User: My target is a four helix bundle protein from a Cloacimonadota bacterium. Where does the 87-residue minibinder sit on it?

Target: MNEEKKTKSIQKKFDLQDWFIDYAVRIIHVSEQLPETKAGKYISYQILRSSTSLAANYGEAQSDESKADFIHKLKIFLFLKELRENEVWLKIILSAKLIKPSTKLSPLLQETHELISILFKSIDTAKKKHA

Starting binder: GRERRTLEIDLELEVGGRRERRRIRIDYPAGEPLGEETKLSLARAAAEVIEDLRRAYPFADDIEAVAEEVADLVYDAATEILRRRAQ

This is the structural model for those sequences.
């Protein structure tokens, strides 16, 4: 049996890069529903940039083992910052009723919280291993 | 625990054709080279610099290349400073 096929099946549930891609797609659909107003265009730009950056940057790059570990930690903090910004933008979209029906936003906001939690736990676990 | 010391790194960068200066300052546990706690603190501080630059230059075409440069500069500078202090 091909290791790549088995790995692909298992990692589908745990592959954060694939999850970030799926998240970015959902953000794109939200951005397309924003009104053609100054506020809608600004918010659309912000959430698109953050979400595509998450998907594009998560899978990048190795140098030596210690530097690669540092870069991995750096990317986790960048993702946390971008996810928290998206959380704010989604709350603004919801509160200002910029998208109707707004029922699509609650699952996406919950998904944002879940991604934050997973990334934060990965940082917390690393601290405990070295404490 | 351990005695805490300060690690300070000055960054000079060019973003969107403009010169930018940033300073990273972290506390770390003395007596070790670049350990896990120090890497985490440094990574958090570097991410703050990168995000601040992204907010300041939302349309710069070179911002992602600059982000990679920040990561390299911070890691290399920290490694060199800590190596010197260990000697």
């Amino acid at each position: 049996m091909n290791e790549e096929k088995k790995t692909k099946s298992i990692q589908k549930k745990f592959d954060l890069q694939d999850w970030f891609i799926d998240y970015a797609v959902r953000i794109i659909h939200v951005s397309e529903q924003l009104p053609e107003t100054k506020a809608g265009k600004y918010i659309s730009y912000q959430i698109l940039r953050s979400s595509t950056s998450l998907a594009a940057n998560y899978g990048e790059a190795q140098s030596d083992e210690s530097k690669a570990d540092f870069i991995h930690k750096l990317k986790i903090f960048l993702f946390l910052k971008e996810l928290r910004e998206n959380e704010v933008w989604l709350k603004i979209i919801l509160s200002a009723k910029l998208i109707k029906p707004s029922t699509k936003l609650s699952p996406l906001l919950q998904e944002t919280h879940e991604l934050i939690s997973i990334l934060f736990k990965s940082i917390d676990t690393a601290k405990k291993k070295h404490a | 625990g351990r005695e805490r010391r300060t690690l300070e790194i000055d960054l000079e960068l060019e973003v969107g054709g403009r010169r930018e200066r940033r300073r990273i300052r972290i506390d770390y546990p003395a007596g070790e080279p670049l350990g896990e706690e120090t890497k985490l603190s440094l990574a958090r501080a570097a991410a703050e610099v990168i995000e601040d630059l992204r907010r300041a230059y939302p349309f710069a075409d070179d911002i992602e290349a600059v982000a990679e440069e920040v990561a390299d500069l911070v890691y290399d500078a920290a490694t060199e400073i800590l190596r010197r202090r260990a000697q």

Expert: It covers a mostly helical site, where target F70, L74, F77 and L78 form a hydrophobic patch bordered by charged residues such as K67, K73 and K81. All structures and binding effects here are computed, not measured.

User: With the starting binder as the baseline, what does E36Q/A43N do?

Expert: This mutant ranks far worse. In helix 1, Q36 loses the salt bridge to target K73, while N43 puts a larger, polar group against target F70, L74 and F77. Either could be costly.

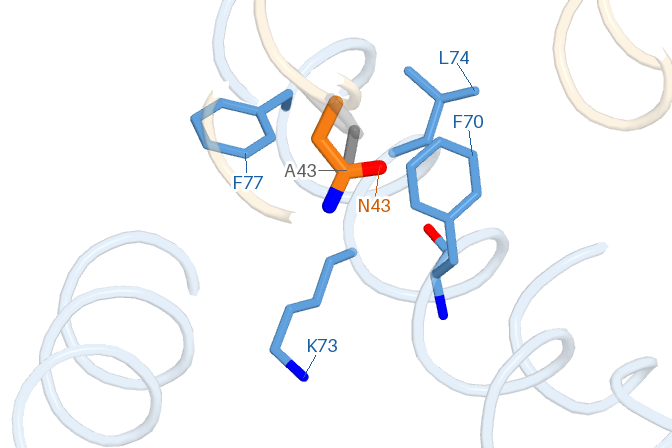
A43N beside target F70, K73, L74 and F77, with the old side chain gray, the new one orange and target residues blue. In every panel, a dashed line is a polar contact in that particular model; some don't hold up in repeat predictions, and the text doesn't count them.

User: What about A47R?

Expert: It is predicted to be deleterious. This helix 1 position still meets target F77 and L78, but binder E51 loses touch with that leucine. A long, charged side chain probably suits the patch poorly.

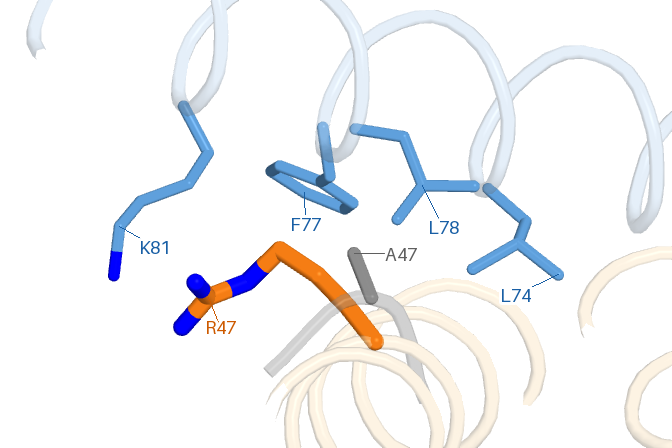
A47R among target L74, F77, L78 and K81.

User: And L40M/E48D/R54Q/Y75F?

Expert: The set is predicted to be neutral. Binder Q54 trades a salt bridge with target E82 for a hydrogen bond to target S53. In helix 2, F75 loses the hydrogen bond to target S66 but keeps the ring contacts, which may matter more.

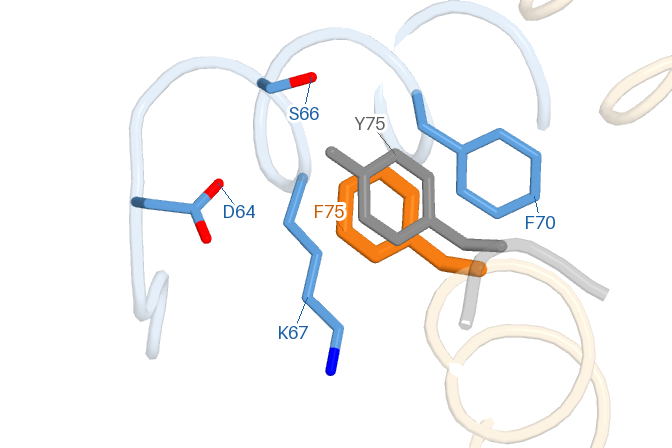
Y75F near target S66, K67 and F70.

User: How does R44E/E68A fare?

Expert: It ranks better and becomes the baseline. Binder position 44 stays against target F77, where an acid may suit the nearby lysines. In helix 2, A68 now grazes target Y58, which gains hydrogen bonds from binder R54 and E64. Neither edit is tested alone.

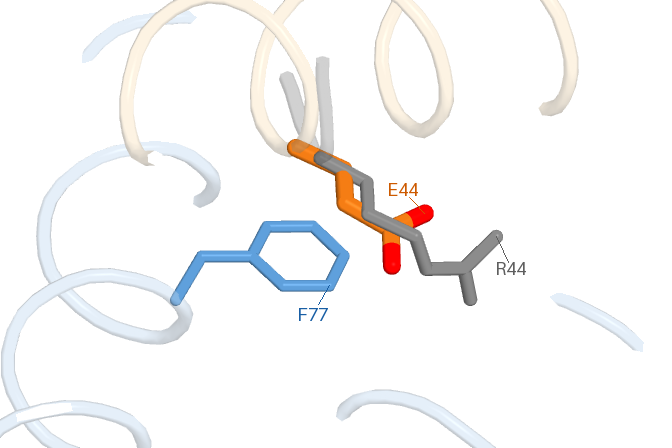
R44E next to target F77.

User: What does E36D do?

Expert: Predicted affinity is higher, so D36 joins the baseline. The shorter acid keeps the salt bridge to target K73 and adds a hydrogen bond to target H130, a plausible source of the gain.

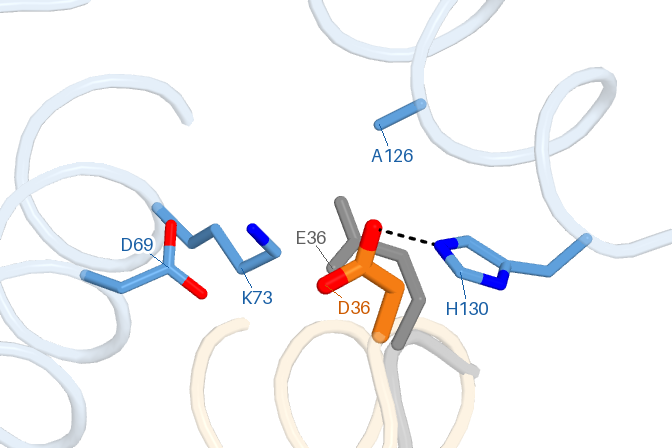
E36D with target D69, K73 and H130.

User: And L34R/L42M/A46T/E64P?

Expert: This mutant ranks lower. Binder T46 sits closer against target F70 and L74, but binder K39 and V74 lose contact with that phenylalanine. P64 gives up target S53 and may also distort helix 2.

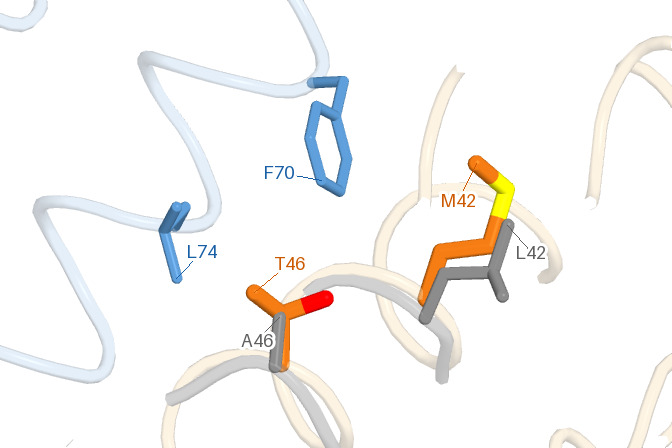
A46T and L42M beside target F70 and L74.

User: What happens with E32D/A43S/E44D/A68R?

Expert: It is predicted to destabilize the complex. Binder S43 hydrogen-bonds to the backbone of target F70, and D44 pairs with target K81. However, the salt bridges from binder D36 and K39 disappear, perhaps outweighing those additions.

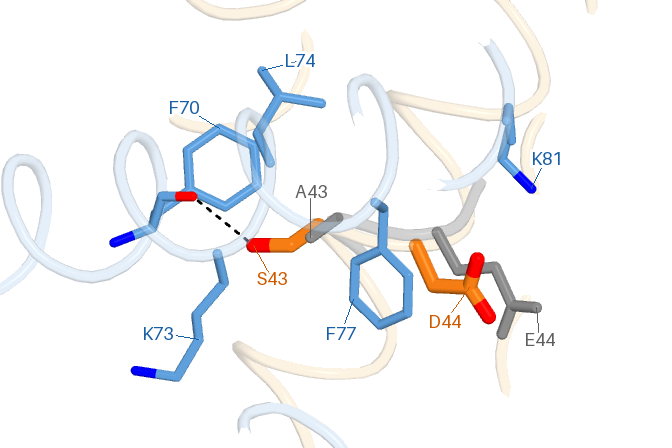
A43S and E44D with target F70, F77 and K81.

User: How about K39Y/A68E/D72E/Y75H?

Expert: Predicted affinity is much lower. In helix 1, K39 hydrogen-bonds to target S66 and pairs with target D69, and tyrosine does neither. Binder E72 and H75 retain most of the old contacts, making position 39 a suspect, though it is not isolated.

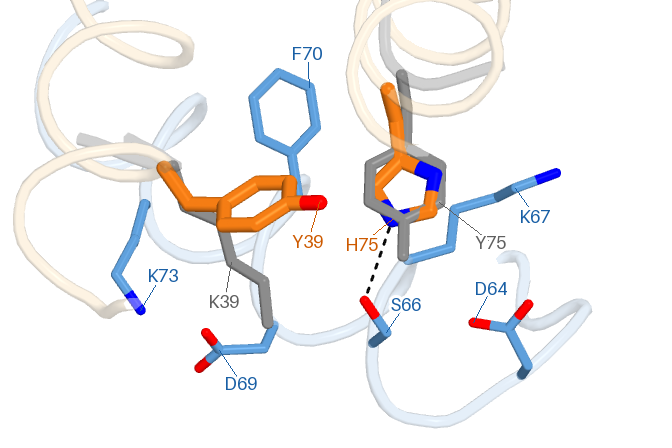
Y75H and K39Y near target S66, K67, D69 and F70.

User: And K39I/L42A/E48G/R55Y?

Expert: It ranks worse. Binder I39 still touches target F70 but cannot make lysine's polar contacts, and G48 drops a salt bridge to target K81. Glycine may also loosen helix 1.

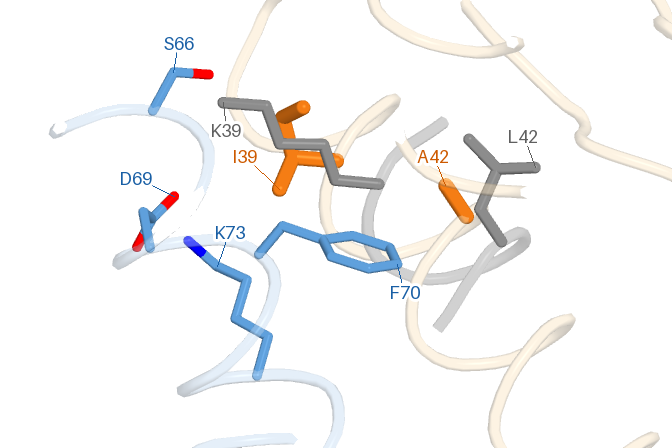
K39I and L42A beside target S66, D69 and F70.

User: What comes of D36G/L42I/E64L/Y75H?

Expert: The combination is predicted to be deleterious. Binder G36 has no side chain to bond with target K73 or H130, and binder K39 loses its polar partners too. New contacts from L64 to target L54 and N57 apparently do not compensate.

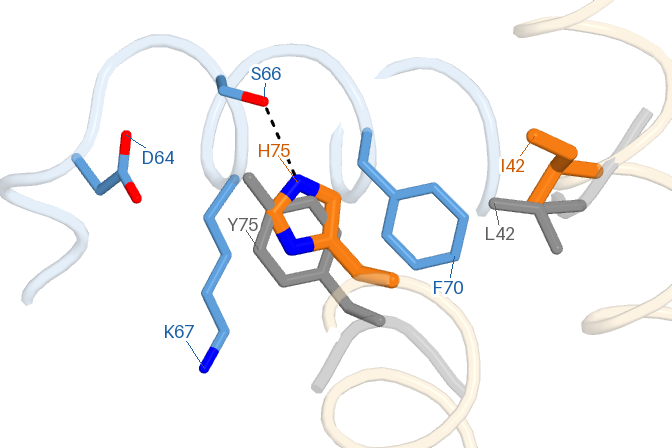
Y75H and L42I with target S66, K67 and F70.

User: What about E44R/A68Q?

Expert: This mutant ranks lower. Binder R44 still lies against target F77, while Q68 only brushes target Y58, where alanine rests snugly. The looser fit or the restored positive charge could be responsible.

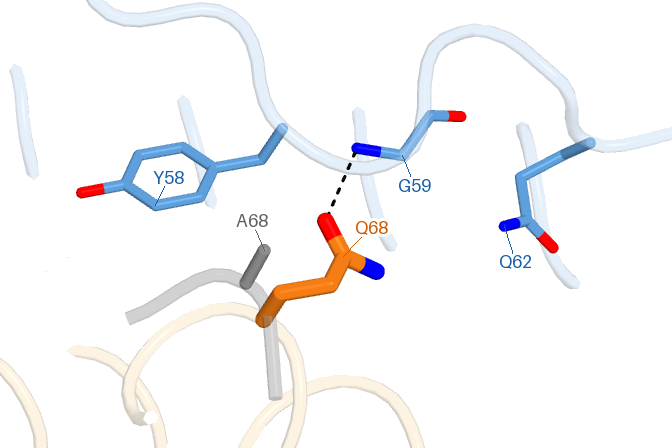
A68Q near target Y58, G59 and Q62.

User: And L42M/A67I/A71V/Y75H?

Expert: Predicted affinity is lower. In helix 2, V71 reaches beyond target Y58 to target F70, I71 and L74, but H75 loses a hydrogen bond to the backbone of target K67. Binder D36 and K39 also shed contacts, so the added bulk may disturb the fit elsewhere.

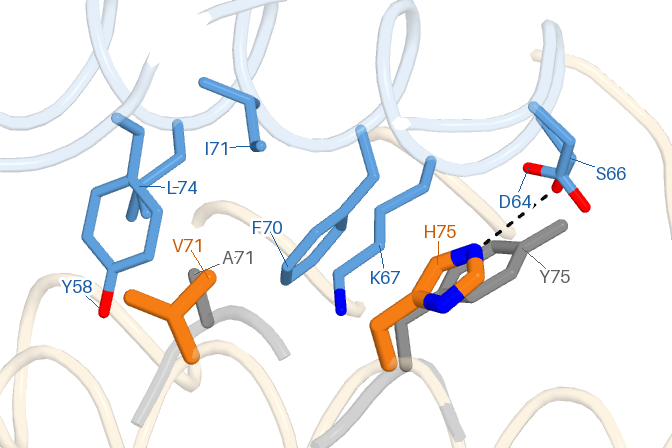
Y75H and A71V among target Y58, K67, F70, I71 and L74.

User: How does E44D/F59M do?

Expert: It ranks worse. Binder D44 adds a salt bridge to target K81, and loop residue M59 keeps the contact with target Y45. These contacts do not explain the decline.

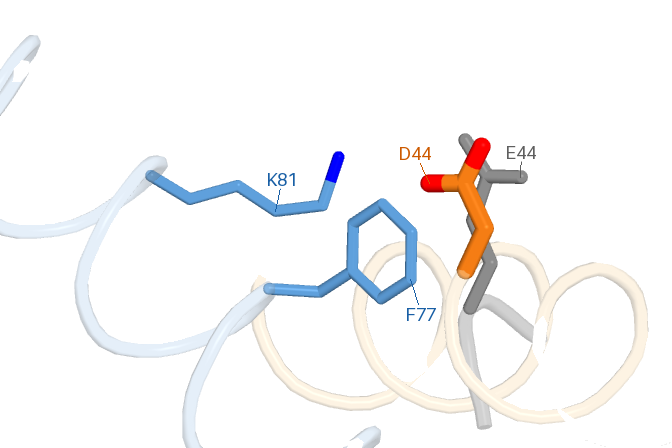
E44D beside target F77 and K81.

User: What does E64D do?

Expert: It is predicted to destabilize the complex. The glutamate in helix 2 touches target S53, whereas aspartate finds no lasting partner, possibly because it is shorter.

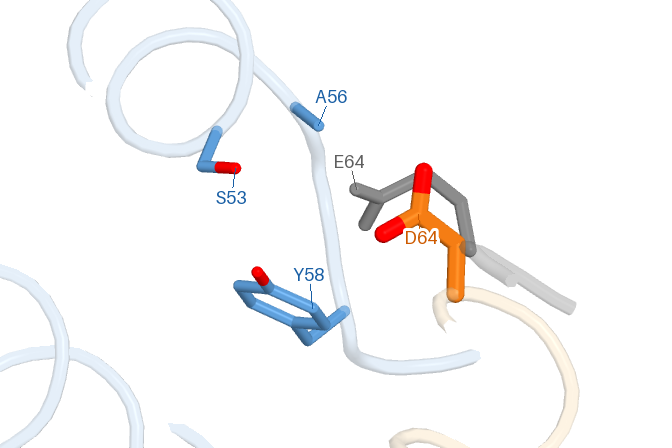
E64D near target S53, A56 and Y58.

User: And I26V?

Expert: The ranking is essentially unchanged, and the baseline stays. Neither side chain at this strand 2 position makes sustained contact with the target.

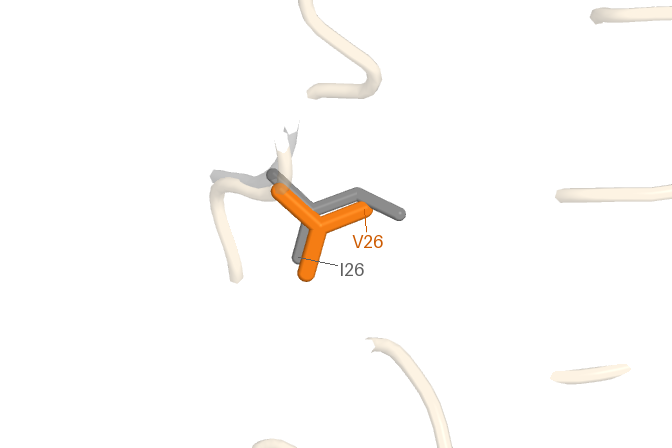
I26V, with no target residue close enough to draw.

User: What about E51P/E64F/V74A/Y75R?

Expert: This mutant ranks far lower, and the binder shifts on the target. Although binder F64 gains broad contact, A74 loses target F70 and R75 loses tyrosine's hydrogen bonds. Proline at 51 probably disrupts helix 1 as well.

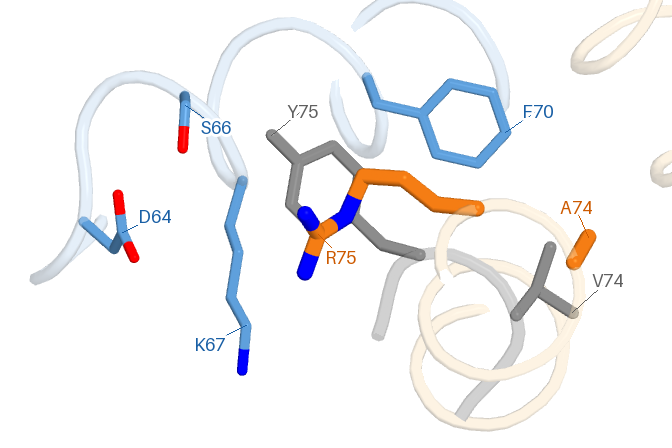
Y75R and V74A with target S66, K67 and F70.

User: How does E51H/A56R/E64D/A78G fare?

Expert: It is predicted to be beneficial, and all four edits enter the baseline. Binder H51 removes an acid from beside target E82 and E85 and hydrogen-bonds to the latter. Binder A46 and A47 settle against target L74, though D36 loses its salt bridge. Relieved repulsion is a plausible cause, since binder R56 and G78 lack target partners and E64D alone ranks worse, but E51H is not isolated.

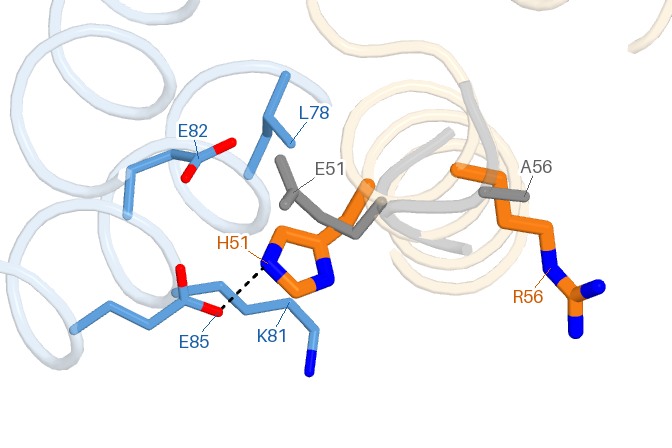
E51H and A56R, shown with target L78, K81, E82 and E85.

User: And A46G/A71S?

Expert: Predicted affinity is much lower. Binder G46 now scarcely reaches target L74, and binder I50 loses that contact, while S71 puts a hydroxyl near target F70, I71 and L74. The alanines probably offer better helix stability and a better nonpolar fit.

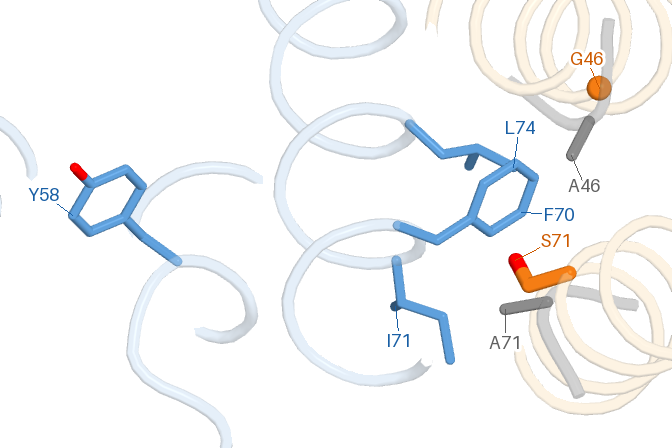
A71S and A46G near target F70, I71 and L74.

User: What does E37P/D72N do?

Expert: The pair is predicted to be neutral and is not kept. Binder P37 gains a contact with target H130, and N72 replaces the salt bridge to target K67 with a hydrogen bond, which may serve about as well.

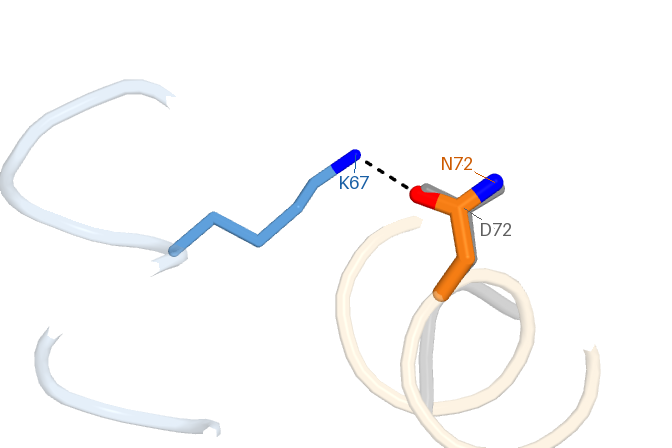
D72N beside target K67.

User: Which design is best overall?

Expert: It carries E36D/R44E/E51H/A56R/E64D/E68A/A78G, ranks far better than the start and has a confidently predicted interface.

Final binder: GRERRTLEIDLELEVGGRRERRRIRIDYPAGEPLGDETKLSLAEAAAEVIHDLRRRYPFADDIDAVAAEVADLVYDAGTEILRRRAQ

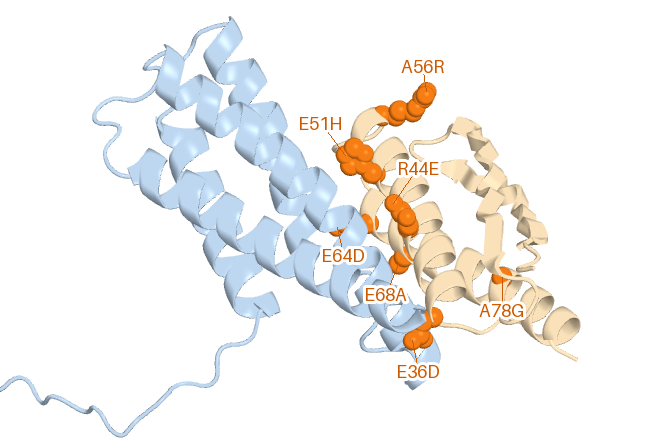
The final complex, with the target pale blue, the binder pale orange and side chains that differ from the start as orange spheres.

User: What does this target want from a binder?

Expert: The predictions favor small, nonpolar A43, A46 and A47 on helix 1, flanked by L40, L42 and I50, covering target F70, L74, F77 and L78. On helix 2, they favor alanine at 68 beside target Y58, with V74 and a tyrosine or phenylalanine at 75 against target F70.

Around that core, they favor binder aspartate at 36 near target H130, lysine at 39, glutamate at 44, histidine at 51 facing target E85, and acidic or polar partners for target K67. Of these, only D36 is supported by a single-edit gain, and most rest on combined edits.

The predictions argue against polar or bulky residues in the central alanine positions, glycine or proline in the middle of helix 1's contact face, and histidine or arginine at binder position 75.